Engineer: The target is the DNA primase/polymerase bifunctional N-terminal domain-containing protein from Antrihabitans: MGTVTHLPNVGAILAQEYASRGWTVESTAIGLELVASATVCGVELPAGTASRIQQFLRVHMLAGPVLEVPGTGRHVFLASTAKSGSNAVVALRSLGAIVHTAGARIPLPPTYLLTGPVRWAPGSVATHLPPLVAVSAALRTHTPVRRPLVAAS

The starting binder is a 70-residue minibinder: MSKFEIFYEATRRLVEKNPEKSPLFEGMSEEDFEEVVEYWFEDIGNLRAIAESPGWETDEEAEEAFRRLA

Modelled complex:
């Protein structure tokens, strides 16, 4: 090795890592973004709900990558839509989730927002994305509001 | 017995014996259920990664939770 030794930057390493997972990733001025597609989407939830959902998915061996977006109080679950689709999206939205579908952009590490770095939540695993229907089922079982009881007060 | 072995066995028992006992499956179509089953067994390394990841509150609580699925 001569005097020219190049260390790849973190952005390039991570972009290649994400691409190897089959994700569509684009560079931005402040980091990297996942571009949601027909096969990969994001489910955005408040942090408290997200923590319960993450534990529920873990117990059922369905845990996947979860992004923590600083300053928003929200987390984004990445999920697969390769085999299932619009019914789970509709169900999630009816339960109050923001669902990022084809064309939506989701910040990935090492993106640095004004509020801080985008990070992977503890316990995130990225070998395979869980099916979207699993995230939908988890949210349904952890929605705390019983609709009829509020109306009957 | 390792956490992975406990988690794998509990998951397998849930799928094979009593799928209707988990709230995960309530209201899930047969096609959606089959998608979840395919995910679980597509790659055993994925199950191991989940079982070994950080974020479990205690080892005893994790083990108890998985035993209840069986």
């Amino acid at each position: 090795m001569g005097t020219v030794t190049h260390l790849p930057n973190v952005g390039a390493i991570l972009a290649q890592e994400y691409a190897s997972r089959g994700w569509t990733v684009e560079s931005t001025a402040i980091g990297l973004e996942l571009v949601a597609s027909a096969t990969v989407c994001g489910v955005e939830l408040p942090a408290g709900t997200a923590s319960r959902i993450q534990q529920f998915l873990r117990v059922h061996m369905l845990a996947g990558p979860v992004l923590e977006v600083p300053g928003t109080g929200r987390h984004v679950f990445l999920a697969s839509t390769a085999k299932s689709g619009s019914n789970a999206v509709v169900a999630l939205r009816s339960l109050g989730a923001i669902v990022h579908t084809a064309g939506a952009r989701i910040p990935l590490p090492p993106t640095y927002l004004l509020t801080g770095p985008v990070r992977w939540a503890p316990g995130s695993v990225a070998t395979h994305l869980p099916p979207l229907v699993a995230v939908s089922a988890a949210l349904r079982t952890h929605t705390p509001v019983r609709r009829p009881l509020v109306a009957a007060s | 017995m390792s956490k992975f072995e406990i988690f794998y066995e509990a998951t397998r028992r849930l799928v094979e014996k009593n799928p209707e006992k988990s709230p995960l499956f309530e209201g899930m179509s047969e096609e959606d259920f089959e998608e979840v089953v395919e995910y679980w067994f597509e790659d055993i390394g994925n199950l191991r990664a989940i079982a070994e990841s950080p974020g479990w509150e205690t080892d005893e609580e994790a083990e108890e939770a998985f035993r209840r699925l069986a």

Where do they meet?

Analyst: The target offers a largely nonpolar surface around Phe56, Val59, His60, Met61 and Leu62, continuing from His128 to Ala138, with Arg58, Lys83 and Arg140 supplying positive charge. All structures and binding effects here are computed predictions, not laboratory measurements.

Engineer: In the starting binder, Glu26 hydrogen-bonds through the backbone to target Arg140, Val36 rests on target Leu62, and Leu47 on target Met61. Do Glu26→Tyr, Val36→His and Leu47→Val together undermine that interface?

Analyst: Yes, severely, in the prediction. The variant has no reliable bound arrangement. Histidine may fit poorly against Leu62, but the replacements come together, so none can be singled out.

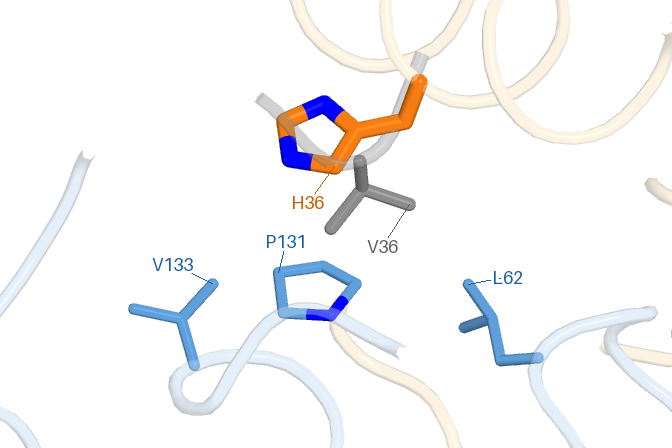
Val36→His overlaid on the earlier pose near target Leu62, Pro131 and Val133, with the old side chain gray, the new one orange and target residues blue. Throughout, dashed lines are the polar contacts of just the one model drawn; the description keeps to bonds found in a majority of the models.

Engineer: Binder Met28, in a loop, only grazes target Val133 and Ala137. Can you tell me whether Met28→Lys damages the interface?

Analyst: Yes, predicted binding suffers badly, and again no dependable pose emerges. A charge may be unwelcome beside these nonpolar residues, or methionine may support the binder's own loop.

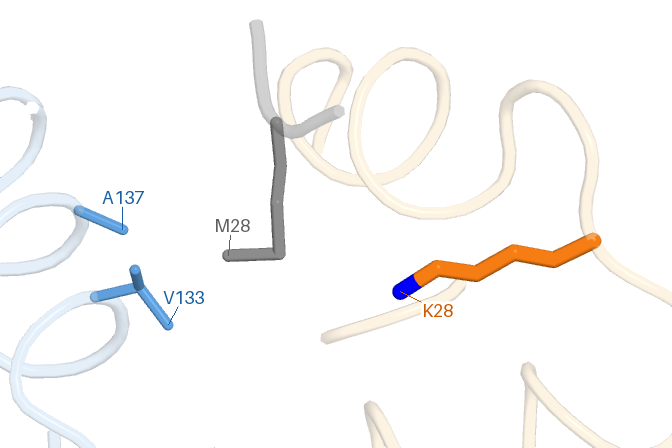
Met28→Lys overlaid on the earlier pose, with target Val133 and Ala137.

Engineer: Leu69, in the binder's fourth helix, lies against target Val59. What does Leu69→Asp do to binding?

Analyst: Nothing notable; modelled binding holds steady. Aspartate hardly reaches Val59, and binder Tyr39 loses target His128 while binder Pro23 gains target Phe56. The leucine contact seems dispensable, but the starting design remains the running best.

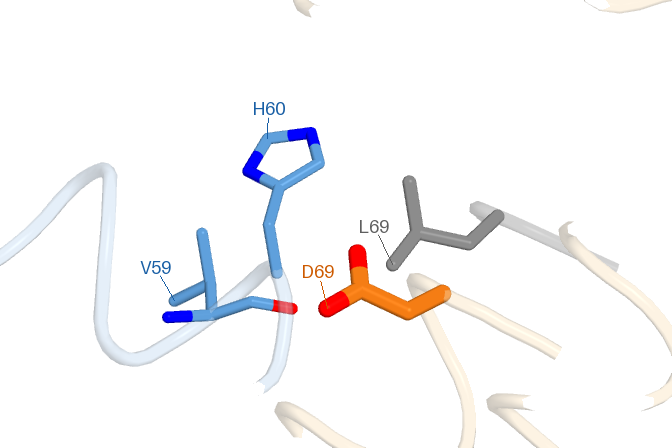
Leu69→Asp with target Val59 and His60.

Engineer: Binder loop residue Leu24 nestles against target Phe56, His60 and Leu62. Describe the binding consequence of Leu24→Glu.

Analyst: None, as predicted. The pose shifts, with Glu24 touching Phe56 and Ala137 and making a backbone hydrogen bond to Arg140, while other binder residues pick up His60 and Met61. These gains may offset the lost packing. Leucine stays.

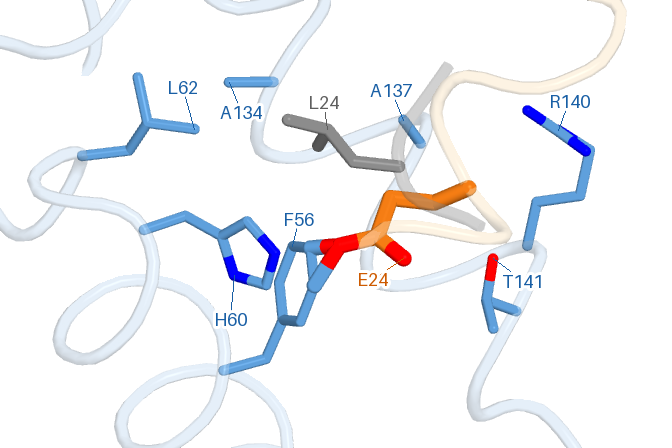
Leu24→Glu among target Phe56, His60, Leu62, Ala137 and Arg140.

Engineer: Glu42, in the binder's second helix, just brushes target His128. Rate Glu42→Asp as positive, negative or null for affinity.

Analyst: Positive, by prediction, so this becomes the running best. Asp42 has no lasting target contact. The binder shifts, its Leu24 trading target Leu62 for Ala137 and its Ala49 meeting Met61. The benefit may come from that repositioning, though the contacts don't show why the shorter acid causes it.

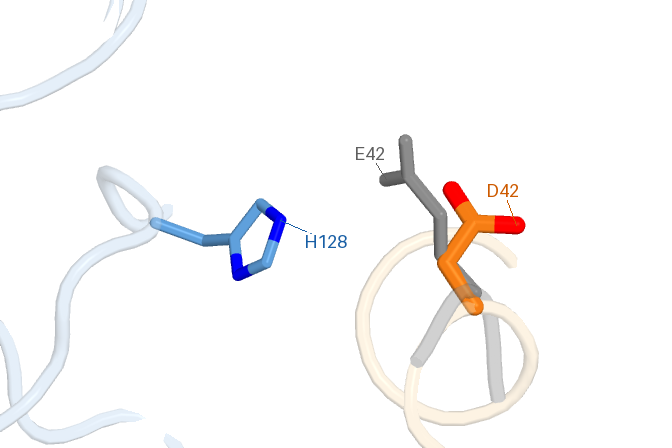
Glu42→Asp with target His128.

Engineer: Val36, in the same helix, sits against target Leu62. What is your best estimate of whether Val36→Tyr strengthens, weakens or preserves binding?

Analyst: Weakens it greatly, by this computed estimate, leaving no trustworthy pose. Both variants with a ring here fare badly, which suggests that the space beside Leu62 suits a compact nonpolar side chain.

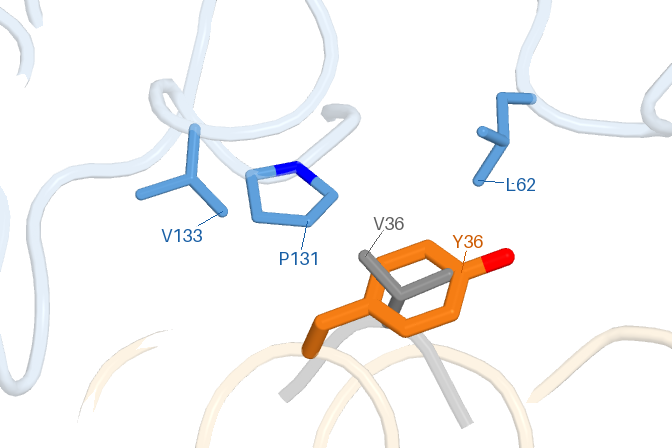
Val36→Tyr near target Leu62, Pro131 and Val133.

Engineer: Binder loop residue Asn46 skims target Met61. Does Asn46→Leu undermine what the running best already does well?

Analyst: No, it keeps pace in the prediction. Leucine does settle against Met61, a reasonable nonpolar pairing, but the added contact brings no clear benefit and is not carried forward.

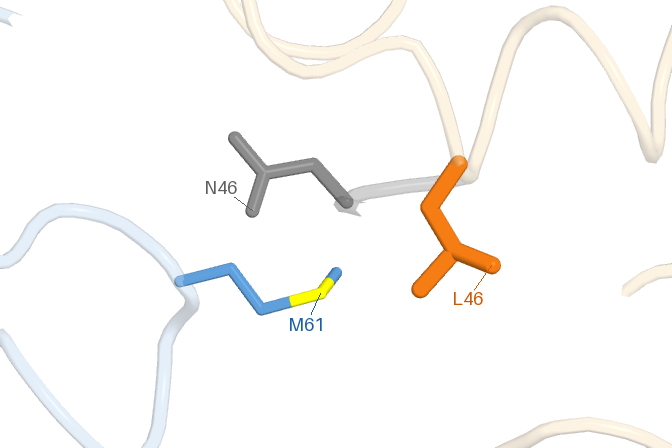
Asn46→Leu with target Met61.

Engineer: Asp43, in the binder's second helix, has no persistent target contact. Would Asp43→His damage the interface?

Analyst: No, predicted binding benefits greatly, and this is the new running best. His43 lies against target His128. Its ring probably supplies a packing surface that the short, charged aspartate lacks.

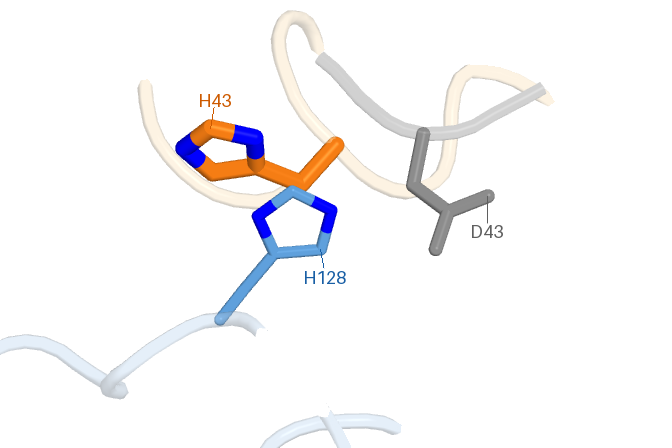
Asp43→His with target His128.

Engineer: Binder Lys21 grazes target His60, and binder Glu31 touches target Gly85. Binder Leu24 now contacts Phe56, His60, Ala137 and Ala138, with a backbone hydrogen bond to Arg140. What do Lys21→Glu, Leu24→Met and Glu31→Asp together do to binding?

Analyst: They sharply weaken predicted binding. Glu21 still grazes His60, while Asp31 loses its contact. Met24 packs broadly but lacks the Arg140 bond, and binder Ser53 loses its hydrogen bond to the target's Val59 backbone. Those losses may outweigh new contacts around target Lys83 and Ser84, but no single replacement can be blamed.

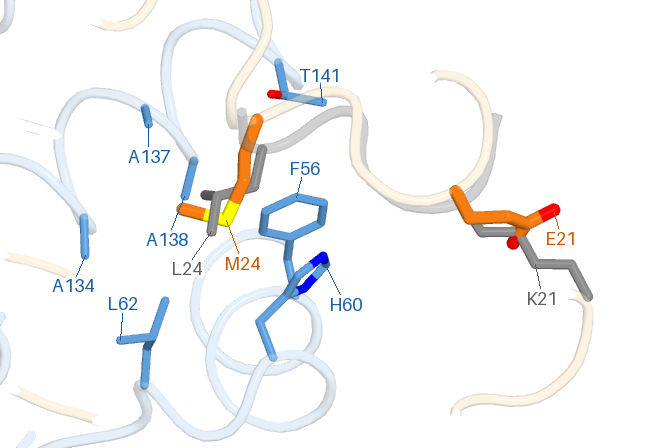
Leu24→Met and Lys21→Glu, with target residues including Phe56, His60, Leu62 and Ala137.

Engineer: Glu35, in the binder's second helix, leans on target Lys83, Pro131 and Val133. What is the binding consequence of Glu35→Gln?

Analyst: None, computationally. Glutamine keeps Lys83 and Val133 but lets go of Pro131. The negative charge appears unnecessary, even beside a lysine. The running best stands.

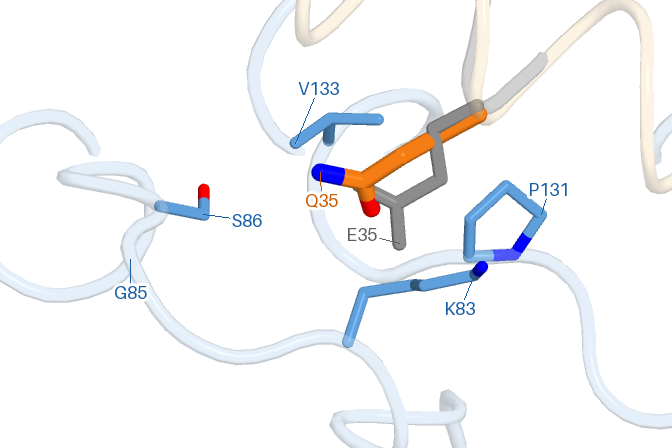
Glu35→Gln with target residues including Lys83, Pro131 and Val133.

Engineer: Binder Lys21, in a loop, has only that faint contact with target His60. Is Lys21→Ser positive, negative or null for affinity?

Analyst: Strongly negative, in the prediction. Serine has no steady contact. Binder Tyr39 loses target His128 and binder Ala49 loses Met61, although binder Glu35 gains a hydrogen bond to Ser84. Lysine may help shape the loop, since both variants lacking it do poorly, but its own target contact can't explain so large a drop.

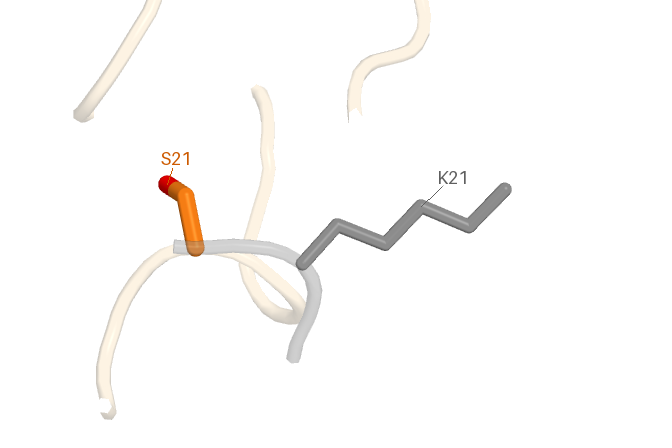
Lys21→Ser, with the old binder overlaid on the new pose and no target residue near enough to draw.

Engineer: Tyr39, in the binder's second helix, spans target Leu62, His128, Pro130 and Pro131. Do you estimate that Tyr39→Val strengthens, weakens or preserves binding?

Analyst: Weakens it substantially, by the modelled estimate. Valine retains only Leu62 and Pro131, and the salt bridge from binder Glu38 to target Lys83 disappears. A broad ring apparently covers this proline-rich patch in a way a short branched side chain cannot.

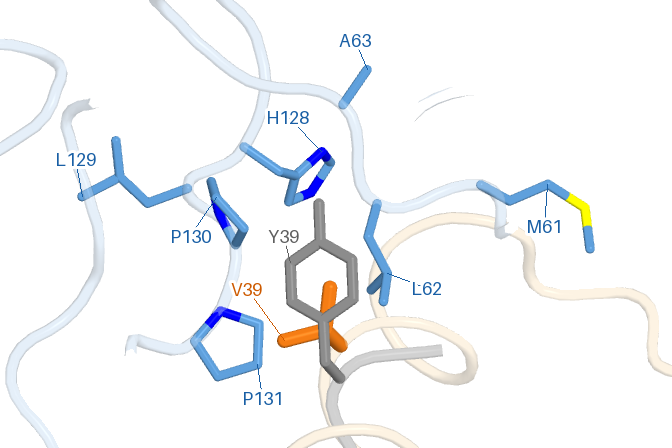
Tyr39→Val with target residues including Leu62, His128, Pro130 and Pro131.

Engineer: Binder Trp40, in the second helix, hydrogen-bonds to the target backbone at His60 and Met61 and touches Leu62. In the third helix, Ala49 touches Met61 and Pro54 touches His60. Do Trp40→Leu, Ala49→Leu and Pro54→Ile together undermine the running best?

Analyst: No, they build on it in the prediction, and all are carried forward. Leu40 gives up the hydrogen bonds but packs against Met61 and Leu62. Leu49 stays on Met61, and Ile54 covers Val59 as well as His60. Better nonpolar coverage of this stretch plausibly explains the gain, though the credit belongs to the set.

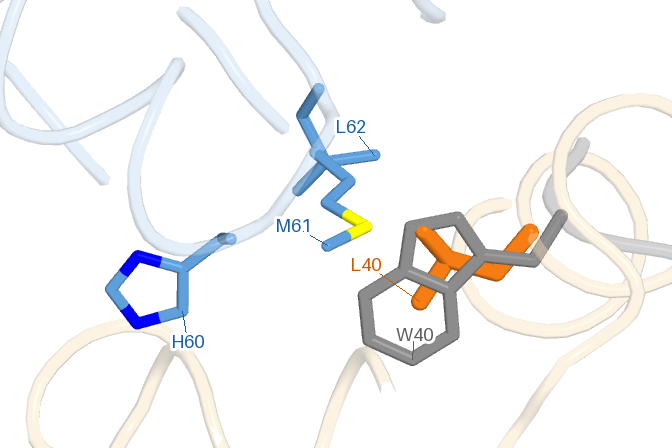
Trp40→Leu with target His60, Met61 and Leu62.

Engineer: Binder Leu24 still contacts target Phe56, His60, Ala137 and Ala138 and keeps its backbone bond to Arg140. Can you tell me whether Leu24→Lys damages the interface?

Analyst: Yes, binding is expected to suffer heavily. Lysine keeps Phe56 and hydrogen-bonds to His60, but loses the alanines and Arg140. Binder Ser53 and Ile54 also release target Val59, and Tyr39 releases His128. Glutamate is tolerated here in the starting design, so the trouble may be positive charge near Arg140. Both the methionine and lysine variants lack the Arg140 bond that glutamate makes.

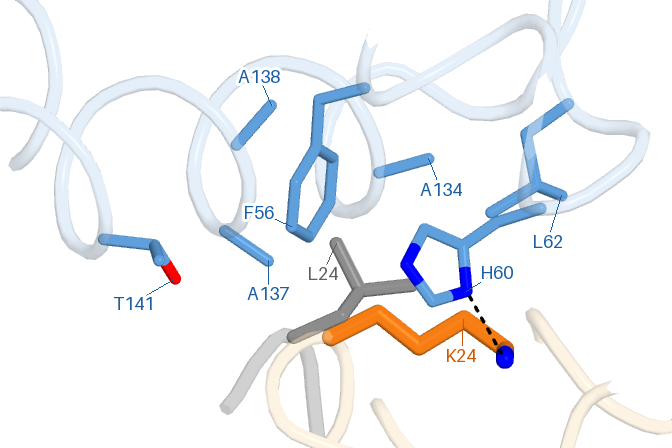
Leu24→Lys with target residues including Phe56, His60, Ala137 and Ala138.

Engineer: Binder loop residue Glu26 also has a backbone hydrogen bond to target Arg140. What does Glu26→Arg do to binding?

Analyst: Little; predicted binding is unchanged, and glutamate stays. Arginine keeps the same bond. Because that bond runs through the backbone, the side chain's charge probably matters little.

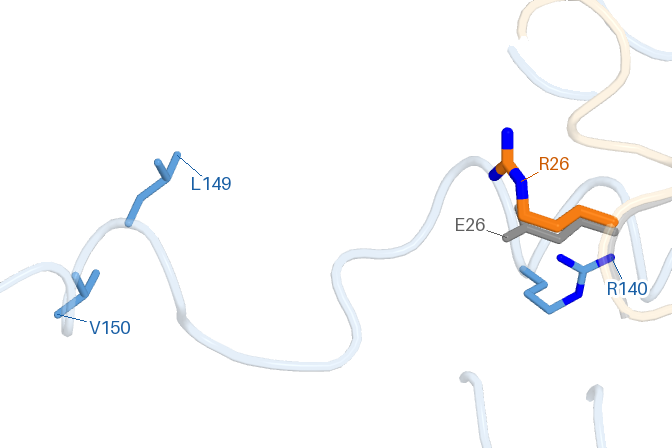
Glu26→Arg with target Arg140, Leu149 and Val150.

Engineer: Glu38, in the binder's second helix, forms a salt bridge with target Lys83. Give me a verdict on the binding consequence of Glu38→Lys.

Analyst: None, according to the prediction, so it is not adopted. The bridge goes, and Lys38 makes no steady target contact. The pair may be exposed to water, where salt bridges often contribute little.

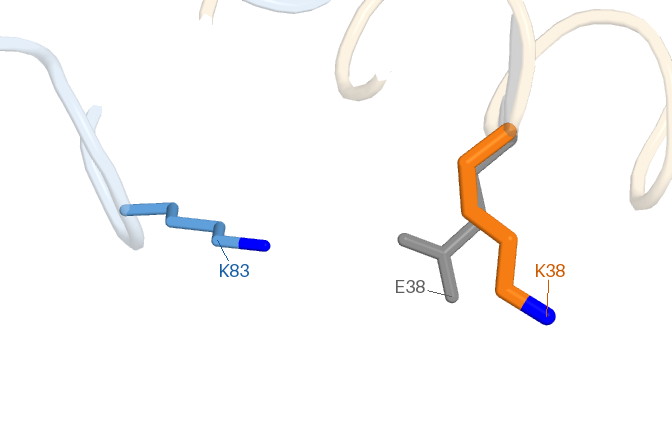
Glu38→Lys with target Lys83.

Engineer: Which design is best overall?

Analyst: The one carrying Trp40→Leu, Glu42→Asp, Asp43→His, Ala49→Leu and Pro54→Ile. Its interface is confidently modelled, and its predicted binding is far better than the starting design's. Its sequence is: MSKFEIFYEATRRLVEKNPEKSPLFEGMSEEDFEEVVEYLFDHIGNLRLIAESIGWETDEEAEEAFRRLA

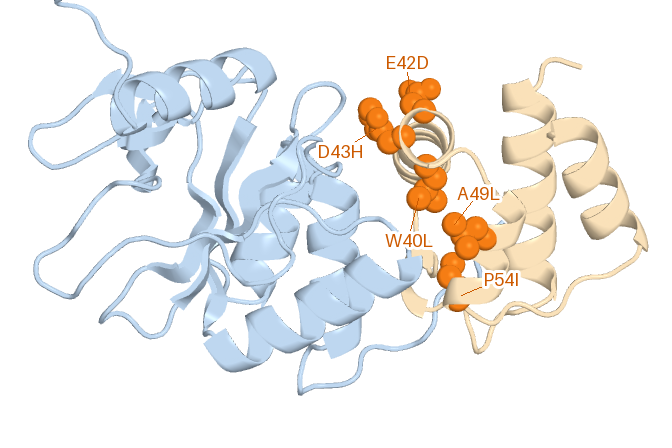
The whole final complex, with the target pale blue, the binder pale orange and side chains that differ from the start as orange spheres.

Engineer: What does this target want from a binder?

Analyst: The predictions favor close packing across its nonpolar surface. On the binder, that means compact Val36 against target Leu62, a broad ring at 39 over Pro130 and Pro131, and histidine at 43 against His128. They favor Leu40, Leu49 and Ile54 as a group along target Val59 to Leu62, and Leu24 against Phe56, His60 and the nearby alanines, with the loop's backbone bonded to Arg140. Aspartate at 42 also helps, apparently indirectly.

They disfavor a bulky ring at binder position 36, shrinking Tyr39 to valine, lysine at 24 or 28, and serine at 21, so even residues with faint target contacts deserve care. The tested replacements at 35, 38, 46 and 69, and arginine at 26, make little predicted difference, which suggests that fit matters more here than pairing charges with target Lys83.